# Designing a minibinder for a WYL domain-containing protein

The target is a WYL domain-containing protein from Actinomycetes.

Target sequence: MTAPDRGDEAAAWPCRGSAVLALLASTVARFAPGGSTVEHVTATTCRLTLGAWSWPGLAGLLLTFDADLTAIEPAELRQALHALRTRITTALRPSPRLDGRSQE

Starting binder: SPRKLSADRAIALFERQLDEIASGRGSAWYATPASRRYFARRELMNFGLYVLAAGYSAADRRRQVAAMRREARRFDLAGDPAIRALMAEILQ

Predicted complex (target, then binder):
């Protein structure tokens, strides 16, 4: 028995991934791009599966929902989020002290 | 690493996504002309960066940039300097 053609359109993309979002499935479904799928997990959470041109791009799409992410798959998507965390940490670091200014 | 698609499949997927954005259906993100143009621009940049990294032949890159040019015109983005620079880099 074959599934309908529209079942896993995320697999057509170069990068396919998923995460559980701390949002209602009905809320996420209004915004999720075509070819994505949204599945209930609990009364207040859902799993979104979608595709993108790159792992950083996929991470960015998920972050646009502005909600907690868990159960992030696959490893490449987790790695992209880790790399982003590192870049954000660096960007938020205070400017280096100018030498010779302060001490007296 | 991203899975590399054939150039034909990459172009078809790209154009299908821009058609969805242009339609204003399928996502609340696409509800206004301004948001459609914004998401189309993001799609153009994301596709172009993918093409640049994927290692396509020169002939395939020309076809992919032709598709980018058509979609940029469709959304009134032909003059966007980042899109223009990216297309030029892909063709290099």
């Amino acid at each position: 028995m074959t599934a309908p053609d529209r079942g896993d359109e995320a697999a057509a993309w170069p990068c396919r991934g998923s995460a559980v979002l701390a949002l209602l499935a009905s809320t996420v479904a209004r915004f999720a791009p075509g070819g994505s799928t949204v599945e209930h997990v609990t009364a207040t959470t859902c799993r979104l599966t979608l595709g993108a041109w790159s792992w950083p791009g996929l991470a960015g799409l998920l972050l646009t929902f502005d909600a907690d992410l868990t159960a992030i798959e696959p490893a490449e998507l987790r790695q992209a989020l880790h790399a982003l965390r590192t870049r954000i940490t660096t960007a938020l670091r205070p400017s280096p002290r100018l030498d010779g200014r302060s001490q007296e | 690493s991203p899975r590399k698609l054939s150039a034909d499949r990459a172009i078809a997927l790209f154009e299908r996504q821009l058609d969805e954005i242009a339609s204003g259906r399928g996502s609340a993100w696409y509800a206004t002309p301004a948001s459609r143009r914004y998401f189309a621009r993001r799609e153009l940049m994301n596709f172009g960066l993918y093409v640049l990294a994927a290692g396509y032949s020169a002939a395939d890159r020309r076809r992919q940039v032709a598709a980018m040019r058509r979609e940029a015109r469709r959304f009134d983005l032909a003059g966007d300097p980042a899109i223009r620079a990216l297309m030029a880099e892909i063709l290099q």

Every structure and binding effect described here is a computer prediction, not a measurement.

## Mutant 1

Binder R3 hydrogen-bonds to the target backbone from A11 to P14, while binder A28 meets target R30 and F31. What follows from R to H at position 3 and A to L at position 28?

Result: Predicted affinity falls below that of the starting design. The histidine holds only P14, and the lost hydrogen bonds probably outweigh the leucine's added packing against R30.

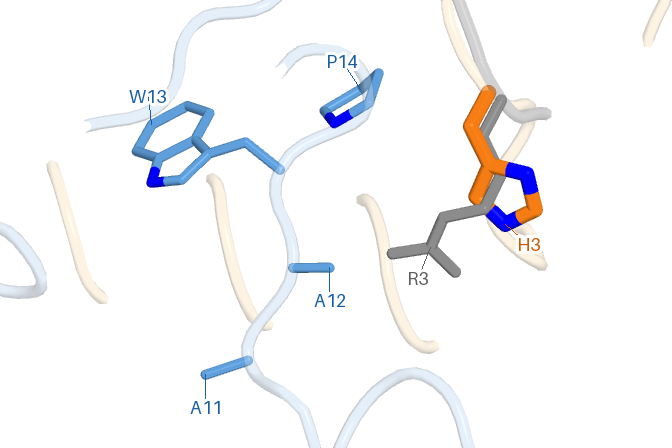
R to H at position 3 (old side chain gray, new orange), with target A11 to P14 in blue. Only one of the repeated predictions is pictured each time, with dashes for its possible hydrogen bonds; the description keeps to bonds found in a majority of the models.

## Mutant 2

Binder R16 forms a salt bridge with target E9. How does R to L at position 16 fare alongside R to M at position 3?

Result: The mutant ranks worse. Leucine touches target R6 and E9 without a salt bridge, and methionine loses the hydrogen bonds to target A11 through W13. Either loss could be responsible.

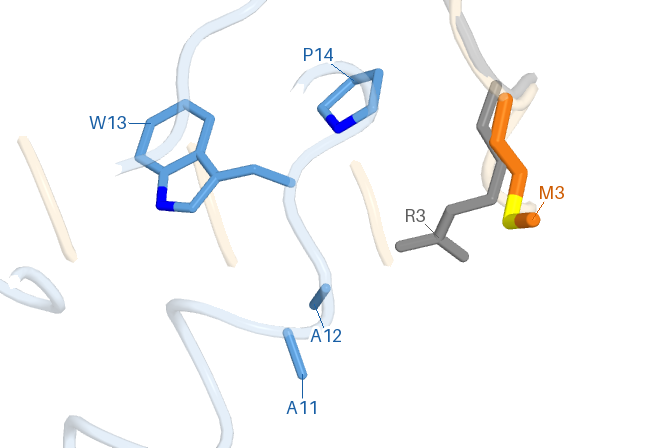
R to M at position 3, with target A11 to P14.

## Mutant 3

Binder L13 rests against target W13 and W53, binder S27 hydrogen-bonds to target F31's backbone, and binder Y50 touches target P14 and W53. What about L to I at position 13, S to I at position 27 and Y to H at position 50?

Result: Predicted affinity falls sharply. The binder cannot be placed reliably, so contacts offer no explanation.

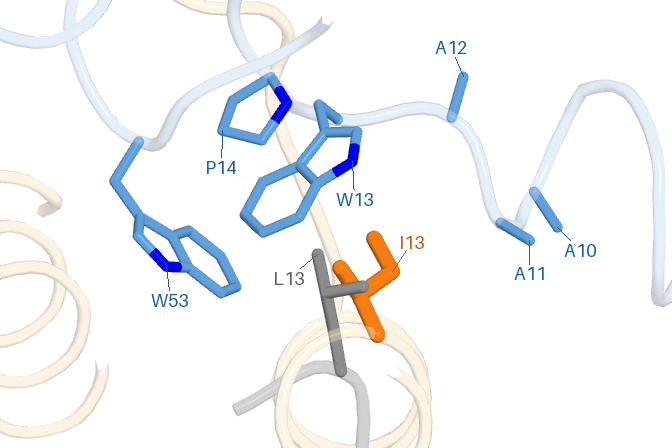
L to I at position 13, near target W13 and W53.

## Mutant 4

Binder E43 hydrogen-bonds to target W53. What if E to Q at position 43 joins L to I at position 13 and S to E at position 27?

Result: This mutant ranks far worse, and its docking is uncertain. The branched isoleucine, shared with mutant 3, may suit the helix poorly, but its effect is not isolated.

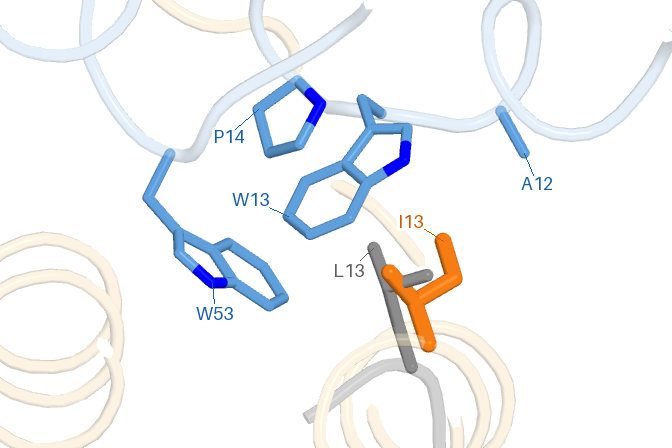
L to I at position 13, with target W13, P14 and W53.

## Mutant 5

Binder W29, in a loop, lies against target F31 and T64. What does W to R at position 29 do?

Result: The substitution is predicted to diminish binding. Arginine hydrogen-bonds to the F31 backbone, which in this setting apparently cannot replace the large ring's packing.

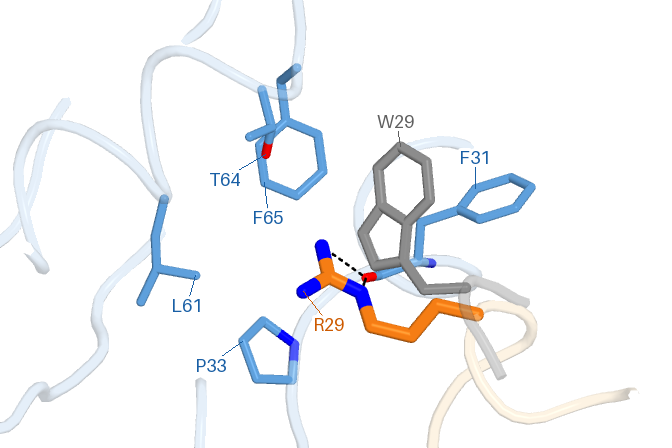
W to R at position 29, with target F31 and T64.

## Mutant 6

Binder L5 and Y50 both touch target P14. How does the complex respond to L to Y at position 5 and Y to M at position 50?

Result: The mutant is predicted to bind much more weakly. No dependable model of the complex emerges, leaving the cause open.

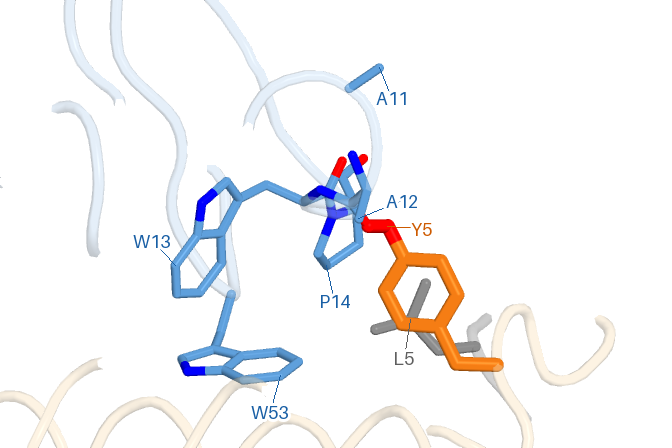
L to Y at position 5, near target P14 and W53.

## Mutant 7

Binder F14, in the first helix, leans on target W53. What comes of F to H at position 14?

Result: Predicted affinity is essentially unchanged, and the starting design remains the best design so far. Histidine also meets W53, suggesting that either ring can serve.

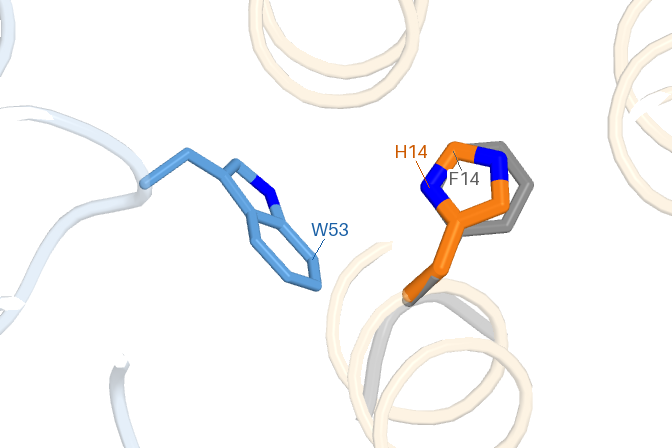
F to H at position 14, beside target W53.

## Mutant 8

Binder N46 touches target W53 from the second helix. What is the effect of N to E at position 46?

Result: Predicted affinity rises, making this the best design so far. Glutamate keeps the W53 contact and hydrogen-bonds to target S54, probably thanks to its longer reach. Elsewhere, binder R42 meets target L61, while binder R16 loses its salt bridge.

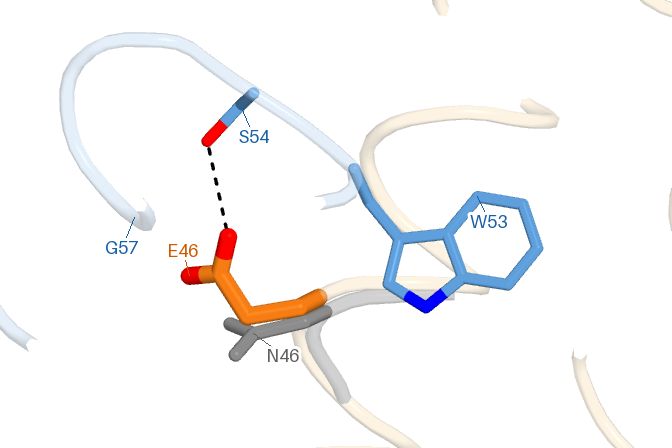
N to E at position 46, with target W53, S54 and G57.

## Mutant 9

Binder S1 grazes target W55, and binder W29 now contacts target F31, T64 and F65. What happens with S to G at position 1 and W to R at position 29?

Result: The pair is predicted to destabilize the complex greatly. Arginine touches F31 and bonds to its backbone but leaves T64 and F65, a likely cost. Binder R42 also loses target L61.

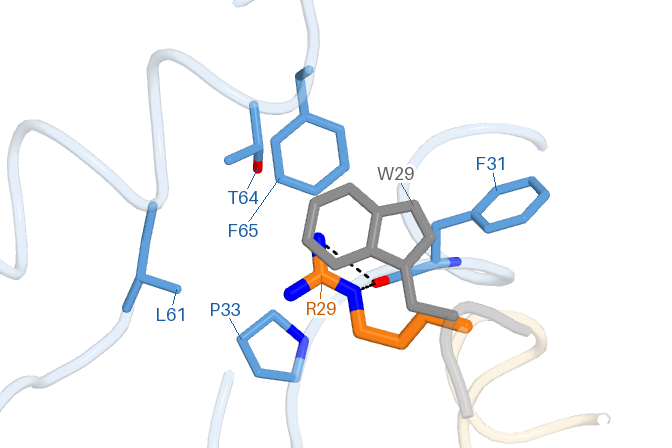
W to R at position 29, with target F31, T64 and F65.

## Mutant 10

Binder A28 pairs backbone to backbone with target R30. How do A to P at position 28, W to R at position 29 and E to Q at position 43 combine?

Result: They rank far worse. Proline, lacking a backbone NH, loses that bond, and binder S27 releases target F31, although glutamine still bonds to target W53. The disturbed loop is a plausible cause.

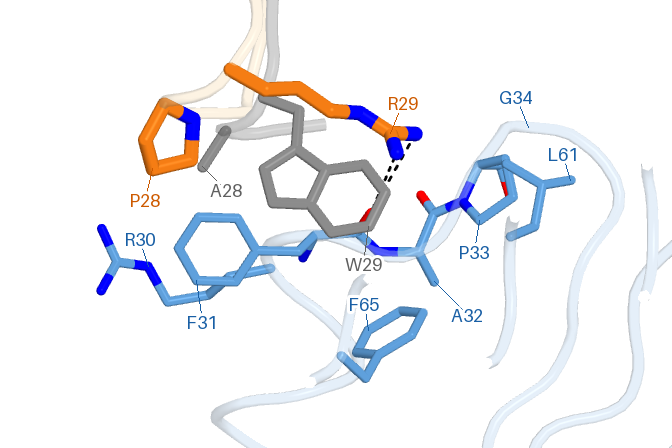
W to R at position 29 and A to P at position 28, with target R30 to G34.

## Mutant 11

Binder L13 touches target W13 and W53, while binder S27 and R42 meet target F31 and L61, respectively. What about L to F at position 13, S to V at position 27 and R to L at position 42?

Result: Predicted affinity falls steeply. Phenylalanine adds contact with target A11 and A12, but valine loses the F31 hydrogen bond and leucine misses L61. Crowding and lost contacts may both contribute.

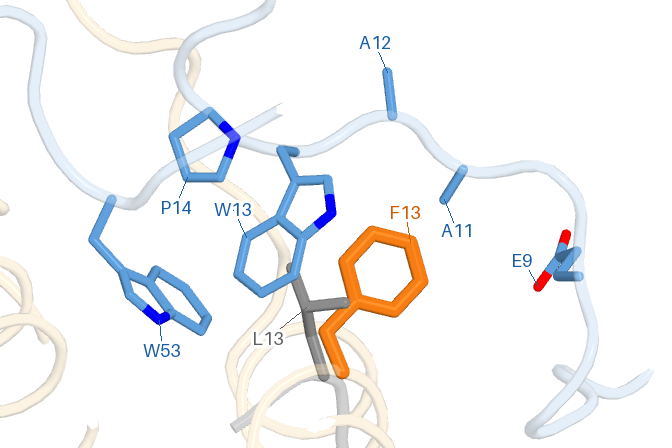
L to F at position 13, with target A11, A12, W13 and W53.

## Mutant 12

Binder E20 forms a salt bridge with target R6 and bonds to target G34's backbone, while binder E46 bonds to target S54. What follows from E to L at positions 20 and 46?

Result: The substitutions are predicted to diminish binding substantially. Contact with target W53 survives, but leucine cannot make those polar interactions, which probably explains the drop.

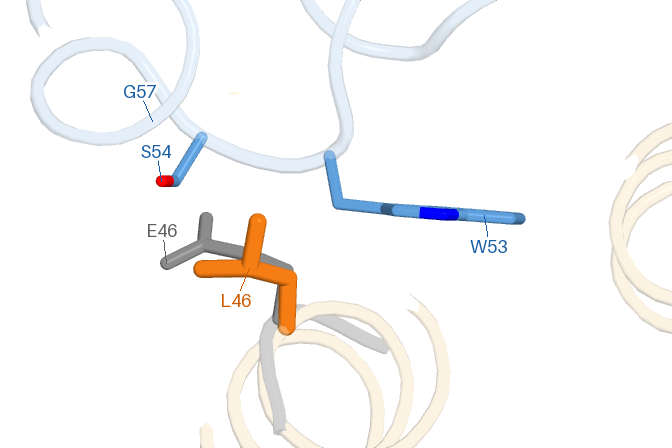
E to L at position 46, with target W53 and S54.

## Mutant 13

Binder G26 only brushes target A32, and binder R42 lies against target L61. What do G to T at position 26 and R to A at position 42 change?

Result: The mutant is predicted to bind more weakly. Threonine adds little and alanine falls short of L61, suggesting that arginine's long side chain is useful.

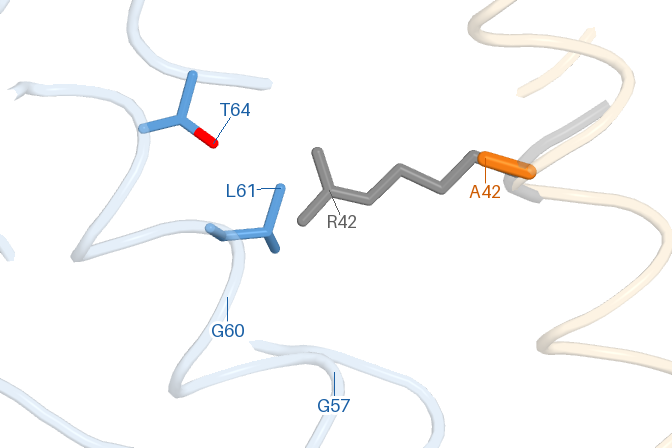
R to A at position 42, with target G57 and L61.

## Mutant 14

Binder L13 nestles against target W13 and W53. How does L to Y at position 13 fare alone?

Result: It ranks far worse. Tyrosine keeps those contacts and adds hydrogen bonds to the backbone of target A11 and A12, so contacts do not explain the outcome. The ring may be too bulky.

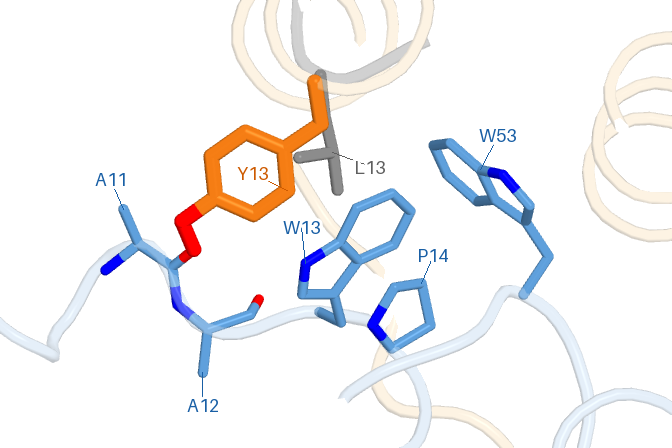
L to Y at position 13, with target A11, A12, W13 and W53.

## Mutant 15

Binder Q17 touches target W13, while binder E43 and E46 bond to target W53 and S54. What happens with Q to K at position 17 and E to Q at positions 43 and 46?

Result: Predicted affinity falls. Of these contacts, only the S54 hydrogen bond disappears, hinting that the glutamate at 46 matters, though the added positive charge could also contribute.

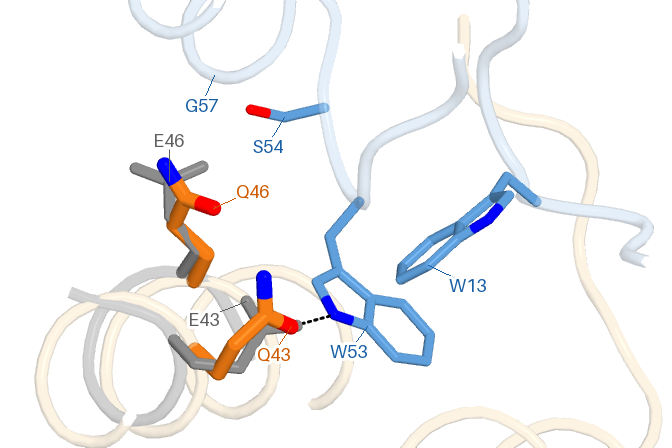
E to Q at positions 43 and 46, with target W53 and S54.

## Mutant 16

Binder E20 engages target R6 and G34, binder W29 covers target F31, T64 and F65, and binder M45 has no lasting contact. What about E to R at position 20, W to R at position 29 and M to R at position 45?

Result: The mutant is predicted to bind more tightly and becomes the best design so far. Binder R20 forms a salt bridge with target E9. Binder R29 hydrogen-bonds to target T64 and the F31 backbone and touches target P33, while binder R45 stays unengaged. Since earlier mutants with R29 rank worse, its partners may help it settle or offset its cost.

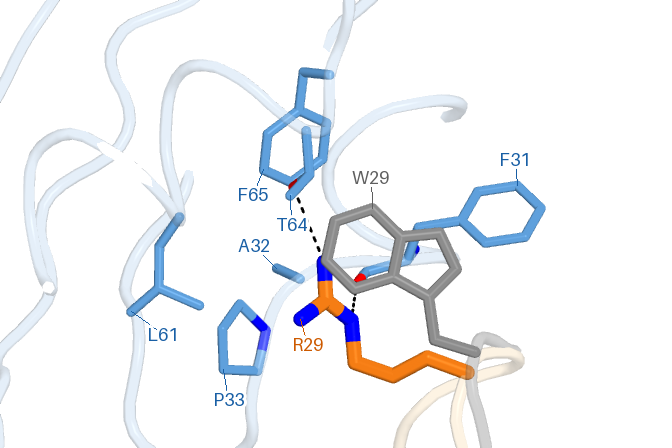
W to R at position 29, with target F31, P33 and T64.

## Mutant 17

Binder S1 skims target W55, and binder F39 makes no consistent contact. What comes of S to G at position 1 and F to W at position 39?

Result: The pair is predicted to stabilize the complex and is carried forward. Tryptophan reaches target L61 and binder A10 regains target W53, while glycine only skims W55. The larger ring is the likelier contributor, though neither substitution is tested alone.

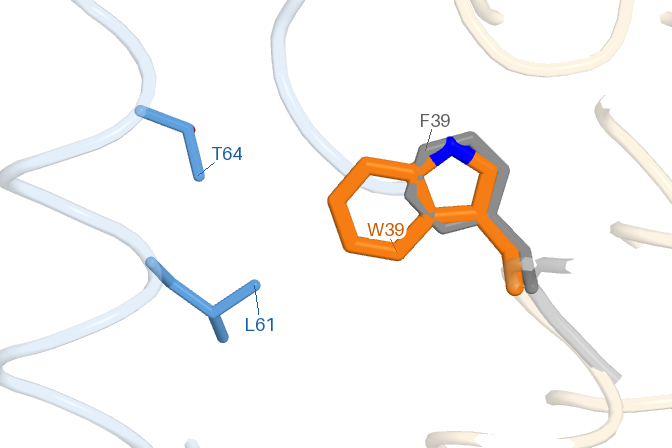
F to W at position 39, with target L61 and T64.

## What the predictions favor

Mutant 17 is the best design overall and ranks far better than the start. It carries S to G at position 1, E to R at 20, W to R at 29, F to W at 39, M to R at 45 and N to E at 46.

Final binder: GPRKLSADRAIALFERQLDRIASGRGSARYATPASRRYWARRELREFGLYVLAAGYSAADRRRQVAAMRREARRFDLAGDPAIRALMAEILQ

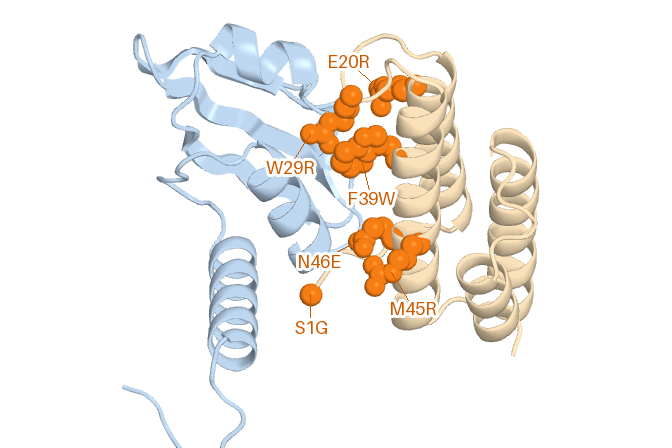
The final complex, with the target pale blue, the binder pale orange and substituted side chains as orange spheres.

The predictions favor surrounding target W53 with binder A10, L13, F14, F47 and Y50, with E43 donating its carboxylate to a hydrogen bond. They prefer leucine at 13, tolerate histidine at 14, and favor glutamate at 46 to reach target S54.

Exposed target backbone is best met by hydrogen-bonding groups: arginine at binder position 3, serine at 27 and a free backbone NH at 28. Binder arginines at 16 and 20 complement target E9, while large side chains at 39 and 42 cover target L61.

The predictions argue against tyrosine at 13, and against arginine at 29 on its own. Less certainly, because the evidence comes from combined substitutions, they also disfavor isoleucine or phenylalanine at 13, proline at 28, replacing binder Y50, and trading polar anchors for hydrophobic side chains.